# Mutating a minibinder against an Actinomycetes regulator

The target is a predicted transcriptional regulator from Actinomycetes.

Target sequence: MAGRTHPRPSGGLENEVVACLAAADGPMTAAQVQAELGDDLAYTTILTTLRRLHEKQALTRVPRGRAYAYQLVGSLSETQAGLTARQMQKLLDAGTDRARVLSQFVGTLDEDSERILRELLARHPGPDQTTPASDAQEQGPQ

Starting binder: SLSLPLQLFELFAEEAEQMQAGMSPSDKESLRRIGEVMVMEPDEDREESLEEYVRRTREAFRELRRRGSRAADEFQAAFERALRQLRAAA

Folding the sequences together gives this model.
């Protein structure tokens, strides 16, 4: 029973590649991923999957010879959470009324989710935070 | 959400997957070589246009032919079909 022991469902290769990279000690090339997942997988199919994951910012990559070697940005669970958060951001950006969408989303939260969101917002001061050191160096008061 | 070069690569990859039955080790090496060229980004700070991508990919096929790859013509035919399909869908 050498090689792959079960059929791969459509879309399941992405999960297998993520799991393979999560178990690795360091970055892997497409050839190394193919060797782990089985030679019955097309090399170009593995490249497509790795490229898509990199476009979603789930992977980093470095040149290694004539190829890239890929690594998860975070753990498996962090990768899954990041991919989900990316989909949520795309949905928010596609809308025409961001404030209304956010208001309705908050209105759907159960108590636990509302508490978590409230705690997270209290810990994150926001994207416009300016460092005091930079302002002091400028000496440009207004 | 995929750039045109990535869409072209994916269409080519679908064609190449159908061709894998019967590939010699030399054919598989040529496919790996062209696949790695097609995923490499020459400049991380600038998006590559479809026309730039097609030009350098065609040069990679010419390089395969110079090295004596017997499959280079077949792979390039698949690439040119994928390009036509991409342009017809746009």
């Amino acid at each position: 029973m050498a090689g792959r022991t079960h059929p791969r469902p459509s879309g399941g290769l992405e999960n297998e590649v993520v799991a393979c990279l999560a178990a690795a000690d360091g970055p892997m090339t497409a050839a190394q991923v193919q060797a782990e997942l089985g030679d019955d997988l097309a090399y170009t199919t593995i490249l497509t999957t790795l490229r898509r994951l990199h476009e979603k910012q789930a992977l980093t990559r470095v040149p290694r010879g004539r190829a890239y070697a890929y690594q998860l940005v975070g753990s498996l669970s962090e990768t899954q959470a990041g991919l989900t958060a990316r989909q949520m951001q795309k949905l928010l950006d596609a809308g025409t009324d961001r404030a209304r969408v956010l208001s309705q989303f908050v209105g759907t939260l159960d108590e636990d989710s509302e508490r978590i969101l409230r705690e997270l917002l209290a810990r994150h001061p926001g994207p416009d935070q300016t460092t005091p050191a930079s302002d002091a160096q400028e000496q440009g008061p207004q | 959400s995929l750039s045109l070069p990535l869409q072209l690569f994916e269409l080519f990859a679908e064609e190449a997957e159908q061709m894998q039955a019967g590939m010699s080790p030399s054919d598989k090496e040529s496919l790996r070589r062209i696949g790695e060229v097609m995923v490499m980004e020459p400049d991380e700070d600038r998006e590559e246009s479809l026309e730039e991508y097609v030009r350098r990919t065609r040069e990679a096929f010419r390089e395969l032919r110079r090295r004596g790859s017997r499959a280079a013509d077949e792979f390039q035919a698949a690439f040119e079909r994928a390009l036509r399909q991409l342009r017809a869908a746009a």

Nothing here is measured in the lab: every structure and every effect on binding is a computational prediction.

## The two helices and the loop beyond them

What happens when the binder's first helix takes the mutation glutamine 20 to asparagine?

Result: The mutant ranks higher and becomes the parent, the design on which further mutations are made. Gln20 rests against target Ala42. The shorter Asn20 keeps that contact and adds a hydrogen bond to the backbone of target Asp40, a plausible source of the gain. Elsewhere, binder Met40 picks up target Arg66, binder Val39 loses a backbone hydrogen bond with target Arg51, and target Glu55 parts from both Leu6 and the like-charged Glu41 of the binder.

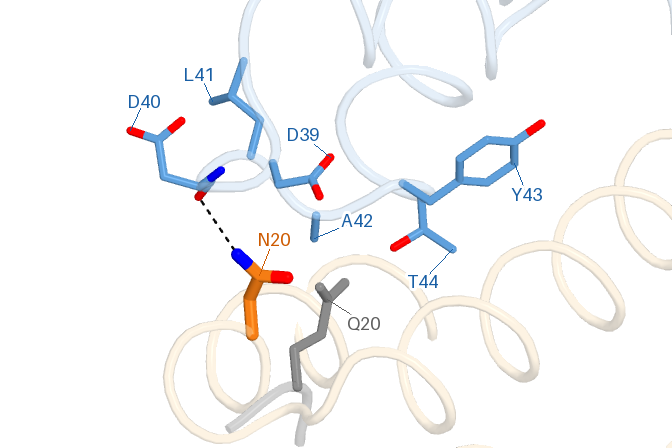
Glutamine 20 (gray) to asparagine (orange), with target residues Asp39 through Thr44 in blue. The close-ups each come from a single predicted structure, whose polar contacts are dashed; some don't hold up in repeat predictions, and the text doesn't count them.

How does the binder fare with glutamate 36 to valine plus glutamate 41 to leucine?

Result: It ranks far lower. Glu36, on the second helix, hydrogen bonds to target Tyr43 and lies against it and Ala67. Glu41, in the following loop, forms a salt bridge with target Arg61 and a backbone hydrogen bond with Tyr68. Hydrocarbon side chains offer neither charge nor hydrogen bonding, which may be why the mutant has no reliable docked position.

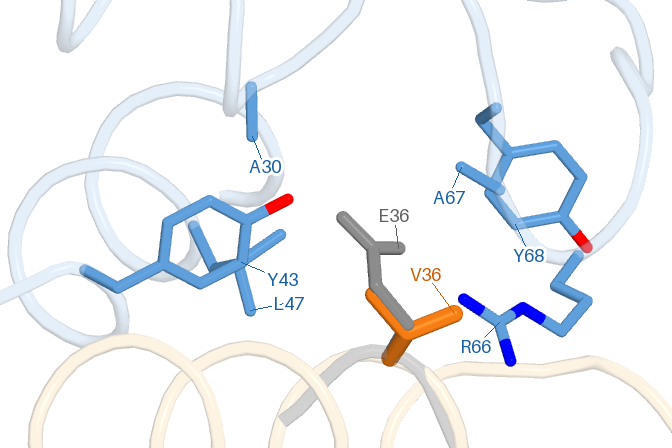
Glutamate 36 to valine, laid onto the parent's pose near target Tyr43, Arg66 and Ala67.

What about glutamate 17 to tyrosine, on the first helix?

Result: This mutant is far inferior by the score, and its placement is uncertain. Glu17 only grazes target Ala42 and Thr45 in the parent, though it hydrogen bonds to Thr45 in the starting design. An aromatic ring may be too bulky here.

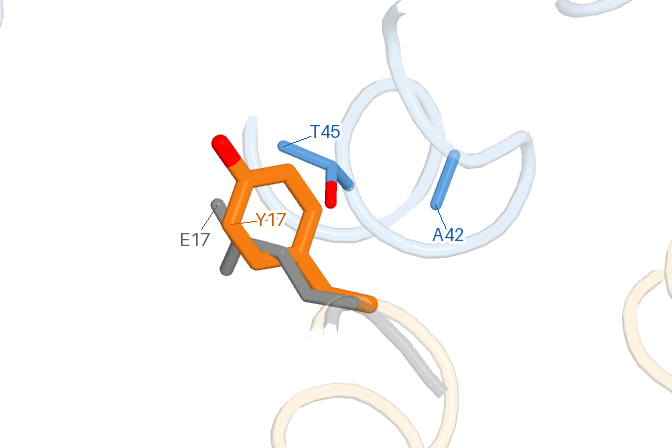
Glutamate 17 to tyrosine, overlaid on the parent beside target Ala42 and Thr45.

Does shortening glutamate 36 to aspartate matter?

Result: The mutant ranks much lower, with no dependable model of the complex. Aspartate keeps the charge but is one carbon shorter, so in this parent it may struggle to reproduce the contacts of Glu36 with target Tyr43 and Ala67.

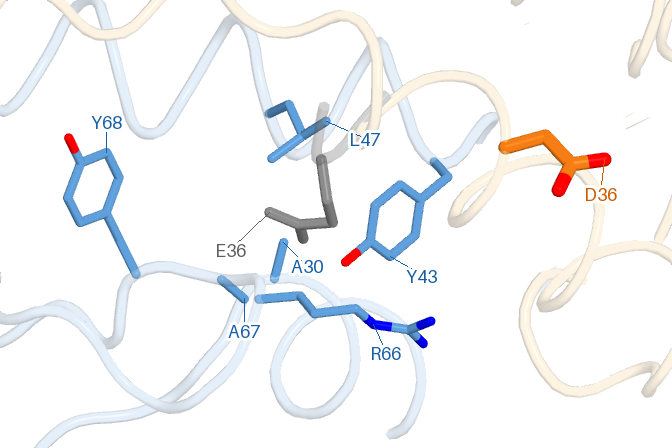
Glutamate 36 to aspartate in the parent's pose, near target Tyr43, Arg66 and Ala67.

What does methionine 40 to leucine do in the binder's loop?

Result: It is predicted to destabilize the complex severely. Met40 lies across target Arg66, Ala67 and Tyr68, while the leucine mutant cannot be placed with confidence. Both residues are hydrophobic, so shape probably matters: a flexible, unbranched chain can follow a surface that a forked one cannot.

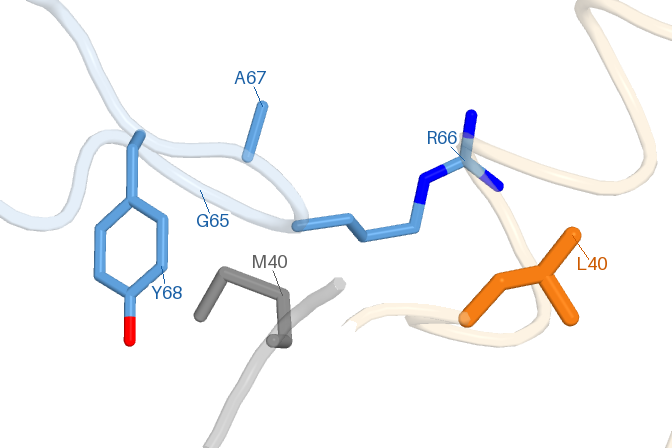
Methionine 40 to leucine, superimposed on the parent by target Arg66, Ala67 and Tyr68.

How do asparagine 20 to arginine and arginine 32 to isoleucine behave together?

Result: The pair ranks far below the parent, and its docking is unresolved. Binder Asn20 contacts target Ala42 and the Asp40 backbone, while binder Arg32 leans on target Tyr43. Arginine may be too long for the first job or isoleucine too short for the second.

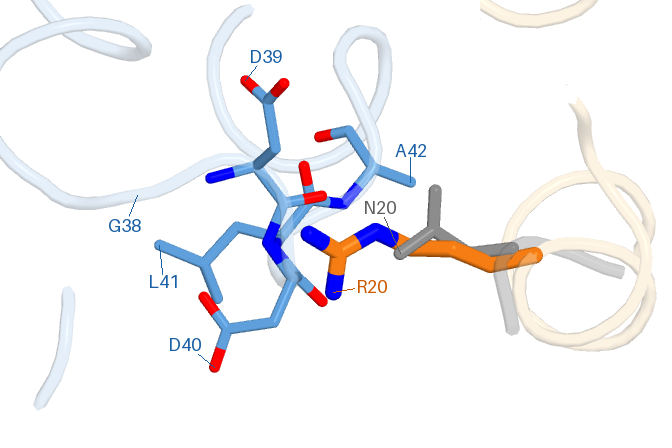
Asparagine 20 to arginine, set in the parent's pose beside target Asp39, Asp40 and Ala42.

## The edges of the interface

What follows from glutamate 44 to aspartate, farther along the binder's loop?

Result: The ranking is essentially unchanged, and the parent stays. Glu44 only brushes target Tyr68, and Asp44 makes no lasting contact, so in this parent there seems little to lose.

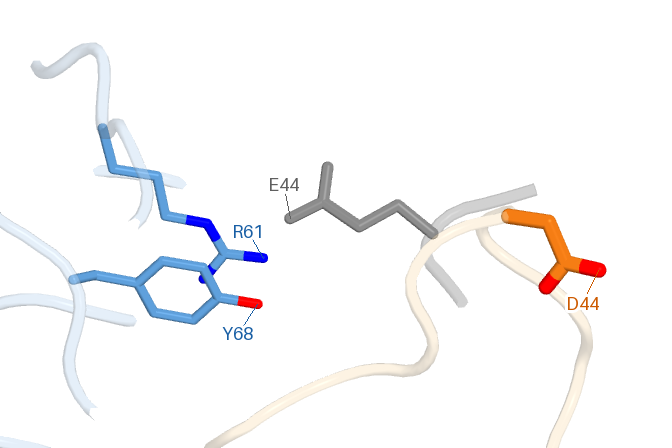
Glutamate 44 to aspartate, with target Arg61 and Tyr68.

And phenylalanine 12 to histidine, on the first helix?

Result: By the score, the mutant is greatly inferior. Phe12 makes only glancing contact with target Thr44, too little to explain why the binder loses its well-defined position. The more polar ring might disturb the binder's own packing.

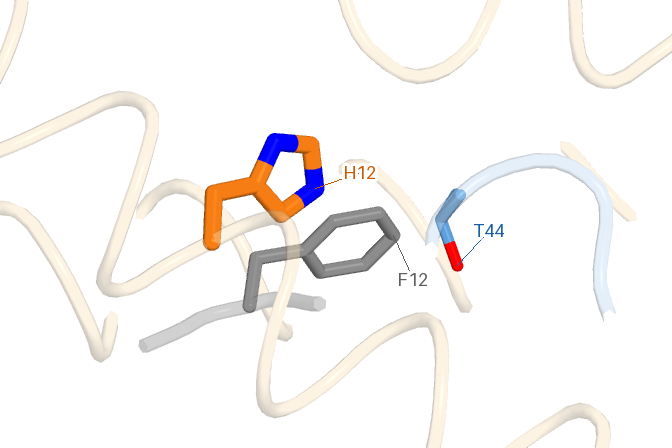
Phenylalanine 12 to histidine, next to target Thr44.

What if phenylalanine 12 to isoleucine comes with alanine 16 to isoleucine?

Result: The mutant ranks far lower and yields no trustworthy pose. Both original residues skim target Thr44, and Ala16 also skims target Ala42. Isoleucine branches close to the backbone and might crowd this helix face, but such light contacts do not settle the cause.

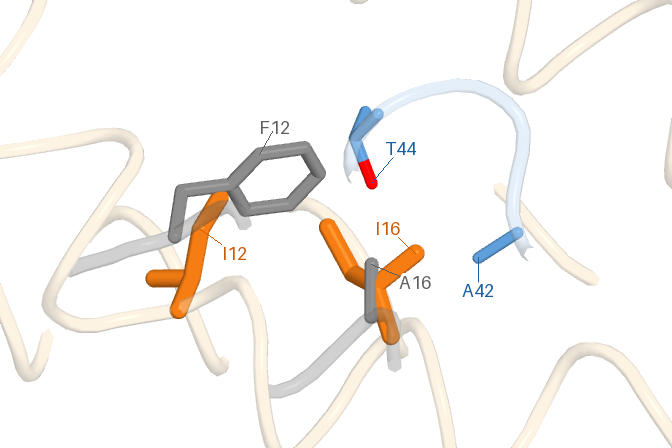
Phenylalanine 12 and alanine 16 each to isoleucine, overlaid on the parent near target Ala42 and Thr44.

How does leucine 2 to methionine, near the binder's amino terminus, compare?

Result: It is superior by the score and becomes the parent. Leu2 just reaches target Arg51 and Glu55, whereas Met2 has no consistent partner on the target. The contacts do not explain the gain.

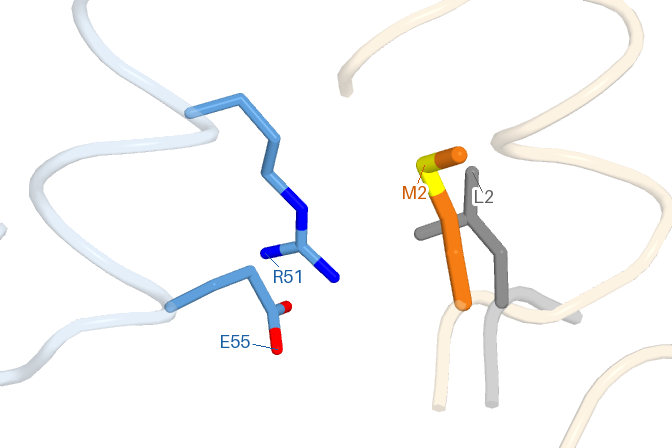
Leucine 2 to methionine, with target Arg51 and Glu55.

## Around target Tyr43 and Thr44

What comes of arginine 32 to methionine together with glutamate 36 to tryptophan?

Result: The mutations are predicted to destabilize the complex greatly, leaving its geometry in doubt. Both parent residues press on target Tyr43, and Glu36 hydrogen bonds to it. Losing that carboxylate, adding a large ring or replacing the arginine could each contribute.

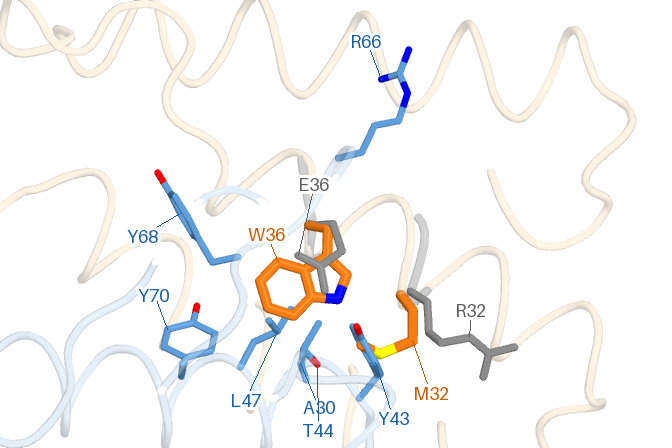
Arginine 32 to methionine and glutamate 36 to tryptophan, in the parent's pose around target Tyr43, Leu47 and Arg66.

Where does phenylalanine 9 to alanine, paired with glutamate 36 to serine, rank?

Result: Far lower, with no convincing docked structure. Binder Phe9 covers target Thr44, Leu47 and Thr48, a patch too broad for alanine's methyl group. Serine is uncharged and may fall short of target Tyr43. Both helices probably lose contact, though the two effects cannot be separated.

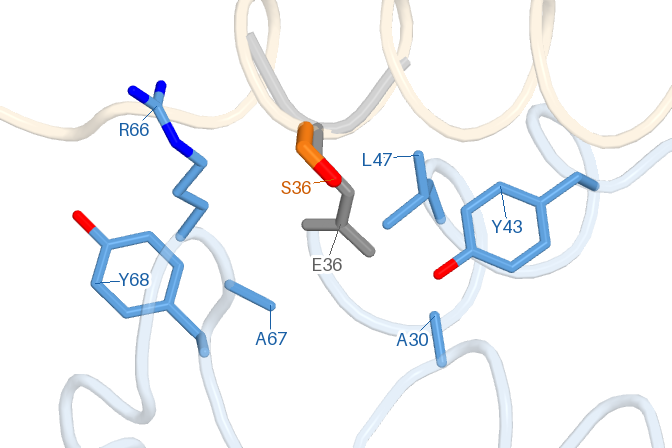
Glutamate 36 to serine, laid over the parent near target Tyr43, Arg66 and Ala67.

What happens with alanine 16 to methionine plus glutamate 36 to aspartate?

Result: The pair is predicted to stabilize the complex, and both mutations pass into the new parent. Met16 settles against target Thr44, which Ala16 hardly reaches. Asp36 keeps the hydrogen bond to target Tyr43 and the packing on Tyr43 and Ala67, and adds packing and a salt bridge with target Arg66. Binder Phe9 gives up target Thr48.

The same aspartate ranks much lower when introduced alone into an earlier parent, so its effect appears to depend on context. Met16 may seat the binder in a way that suits the shorter acid, but it is never tested alone, and Met2 is now present too.

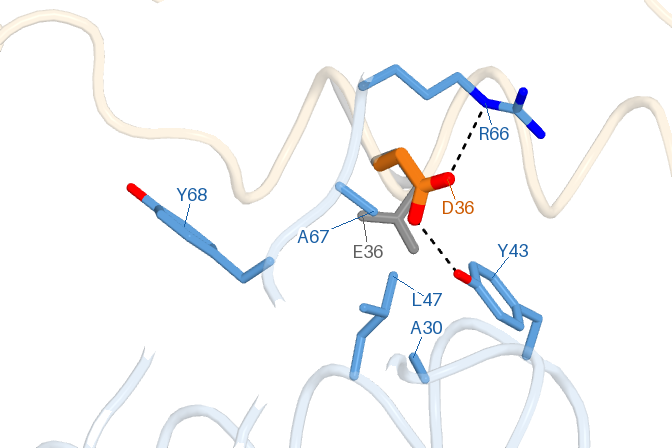
Glutamate 36 to aspartate, among target Tyr43, Arg66 and Ala67.

How does this parent respond to asparagine 20 to phenylalanine?

Result: The mutant is far inferior by the score. Asn20 now hydrogen bonds to the backbone of target Asp39 and Asp40 while touching Ala42. A phenyl ring cannot make those bonds, which may explain why no clear binding mode emerges.

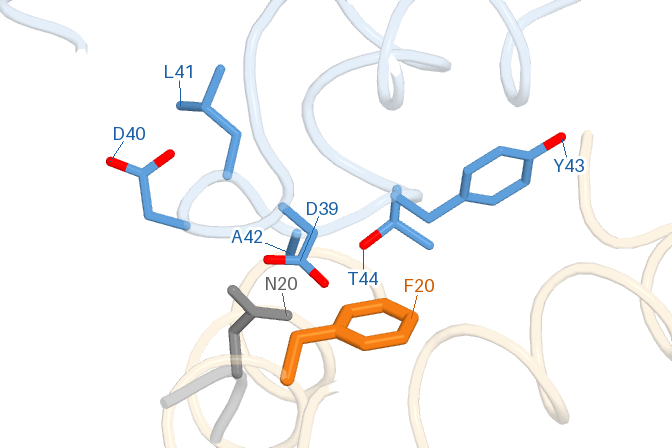
Asparagine 20 to phenylalanine, placed in the parent's pose by target Asp39, Asp40 and Ala42.

What about aspartate 36 to lysine with glutamate 44 to tryptophan?

Result: The combination ranks much lower, and its pose is unreliable. Lysine puts a positive charge where Asp36 pairs with target Arg66, inviting repulsion. In this parent, binder Glu44 forms a salt bridge with target Arg61 and a hydrogen bond with Tyr68, so tryptophan removes another charge pair.

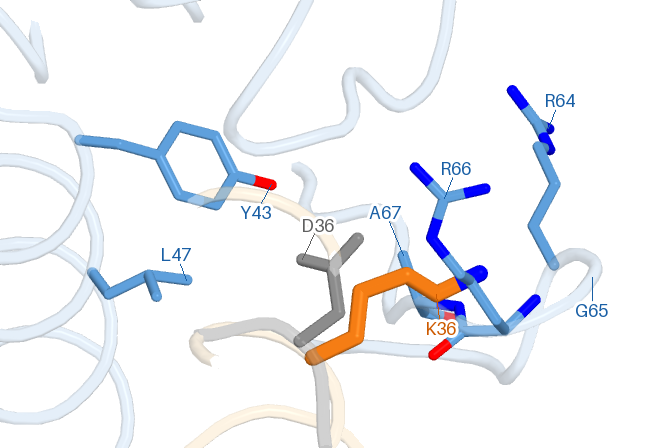
Aspartate 36 to lysine, superimposed on the parent near target Tyr43 and Arg66.

What is the effect of leucine 31 to phenylalanine alongside aspartate 36 to serine?

Result: A large destabilization is predicted, with no settled placement. Binder Leu31 nestles against target Tyr43 and Thr44, where a rigid ring may not fit, and Ser36 cannot keep the salt bridge to target Arg66. Either change could be responsible.

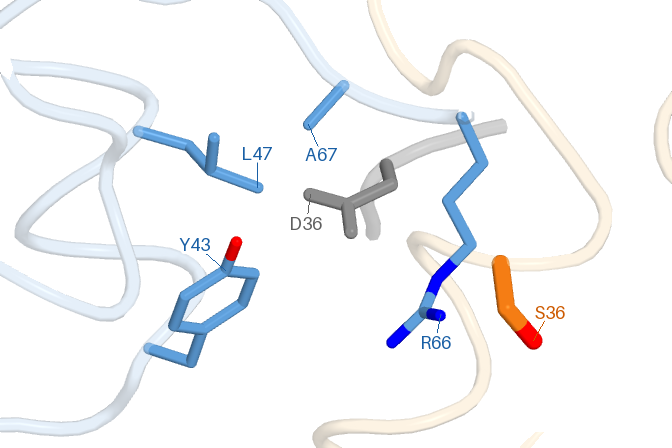
Aspartate 36 to serine, in the parent's pose with target Tyr43, Leu47, Arg66 and Ala67.

How do asparagine 20 to glycine and leucine 31 to aspartate fare?

Result: They rank far lower, and the modelled arrangement is doubtful. Glycine has no side chain to bond with the backbone of target Asp39 and Asp40, and it tends to loosen helices. Aspartate brings a charge to the spot where leucine meets target Tyr43 and Thr44, which is probably costly too.

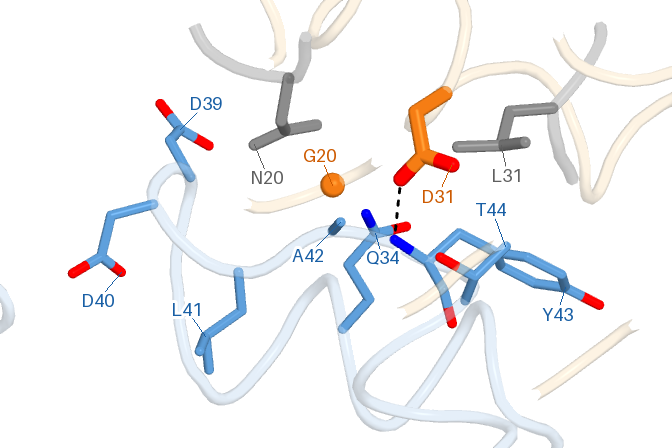
Asparagine 20 to glycine and leucine 31 to aspartate, with target Asp39, Asp40, Tyr43 and Thr44.

What does glycine 35 to valine do on the second helix?

Result: The mutant ranks lower and is not kept. Gly35 scarcely meets target Leu47, while Val35 packs against both Tyr43 and Leu47. Binder Leu6 and Val39 also gain contact with target Glu55 and Tyr68, respectively. However, binder Phe9 and Phe12 leave target Thr44, and binder Asn20 loses its hydrogen bond to the target's Asp39 backbone. The added bulk may lever part of the first helix away.

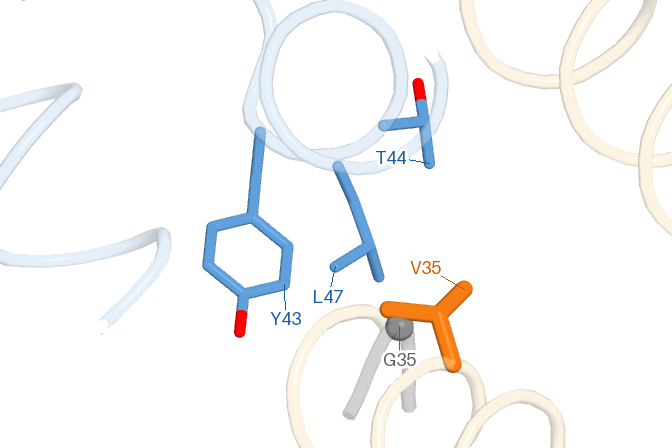
Glycine 35 to valine, beside target Tyr43, Thr44 and Leu47.

## The whole interface

The best design carries leucine 2 to methionine, alanine 16 to methionine, glutamine 20 to asparagine and glutamate 36 to aspartate. It ranks far higher than the starting binder, and its interface is predicted with confidence.

Final binder: SMSLPLQLFELFAEEMEQMNAGMSPSDKESLRRIGDVMVMEPDEDREESLEEYVRRTREAFRELRRRGSRAADEFQAAFERALRQLRAAA

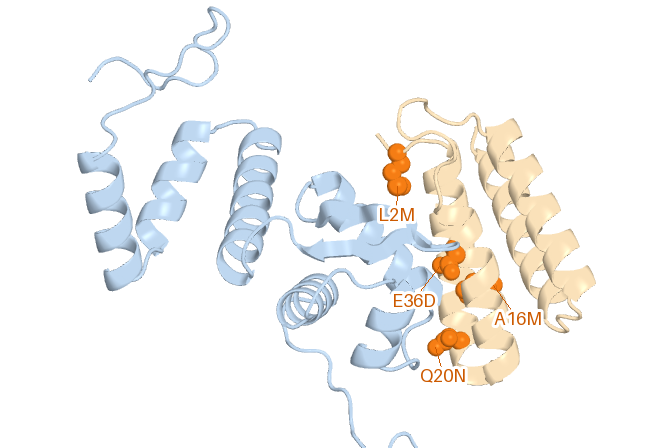
The final complex, with the target pale blue, the binder pale orange and the side chains that differ from the start as orange spheres.

What does this target want from a binder? The predictions favor nonpolar packing around its Tyr43, Thr44 and Leu47. The binder's first helix supplies Phe9, Phe12, Ala13 and Met16, and its second supplies Leu31, Val39 and the long side chain of Arg32, with glycine preferred to valine at position 35. In the loop, flexible Met40 covers target Ala67 and Tyr68.

Around that center, the predictions favor polar side chains of matching reach and charge. A short amide at binder position 20 bonds to the backbone of target Asp39 and Asp40. An acid at position 36 engages target Tyr43 and, as aspartate in the design carrying Met2 and Met16, Arg66 as well. Other binder acids complete the rim: Glu10 meets target Arg52, Glu17 meets target Thr45, Glu29 meets target Arg66, and Glu41 and Glu44 meet target Arg61. Binder Lys28 pairs with target Asp39.

The predictions argue against tyrosine at binder position 17, phenylalanine at 20, histidine at 12 and leucine at 40. Every mutant that removes the acid at 36 or replaces Phe9, Leu31 or Arg32 also ranks far lower, though each carries a second mutation. Extra bulk is best avoided where it gains local contact at the expense of the first helix's modelled fit on target Thr44.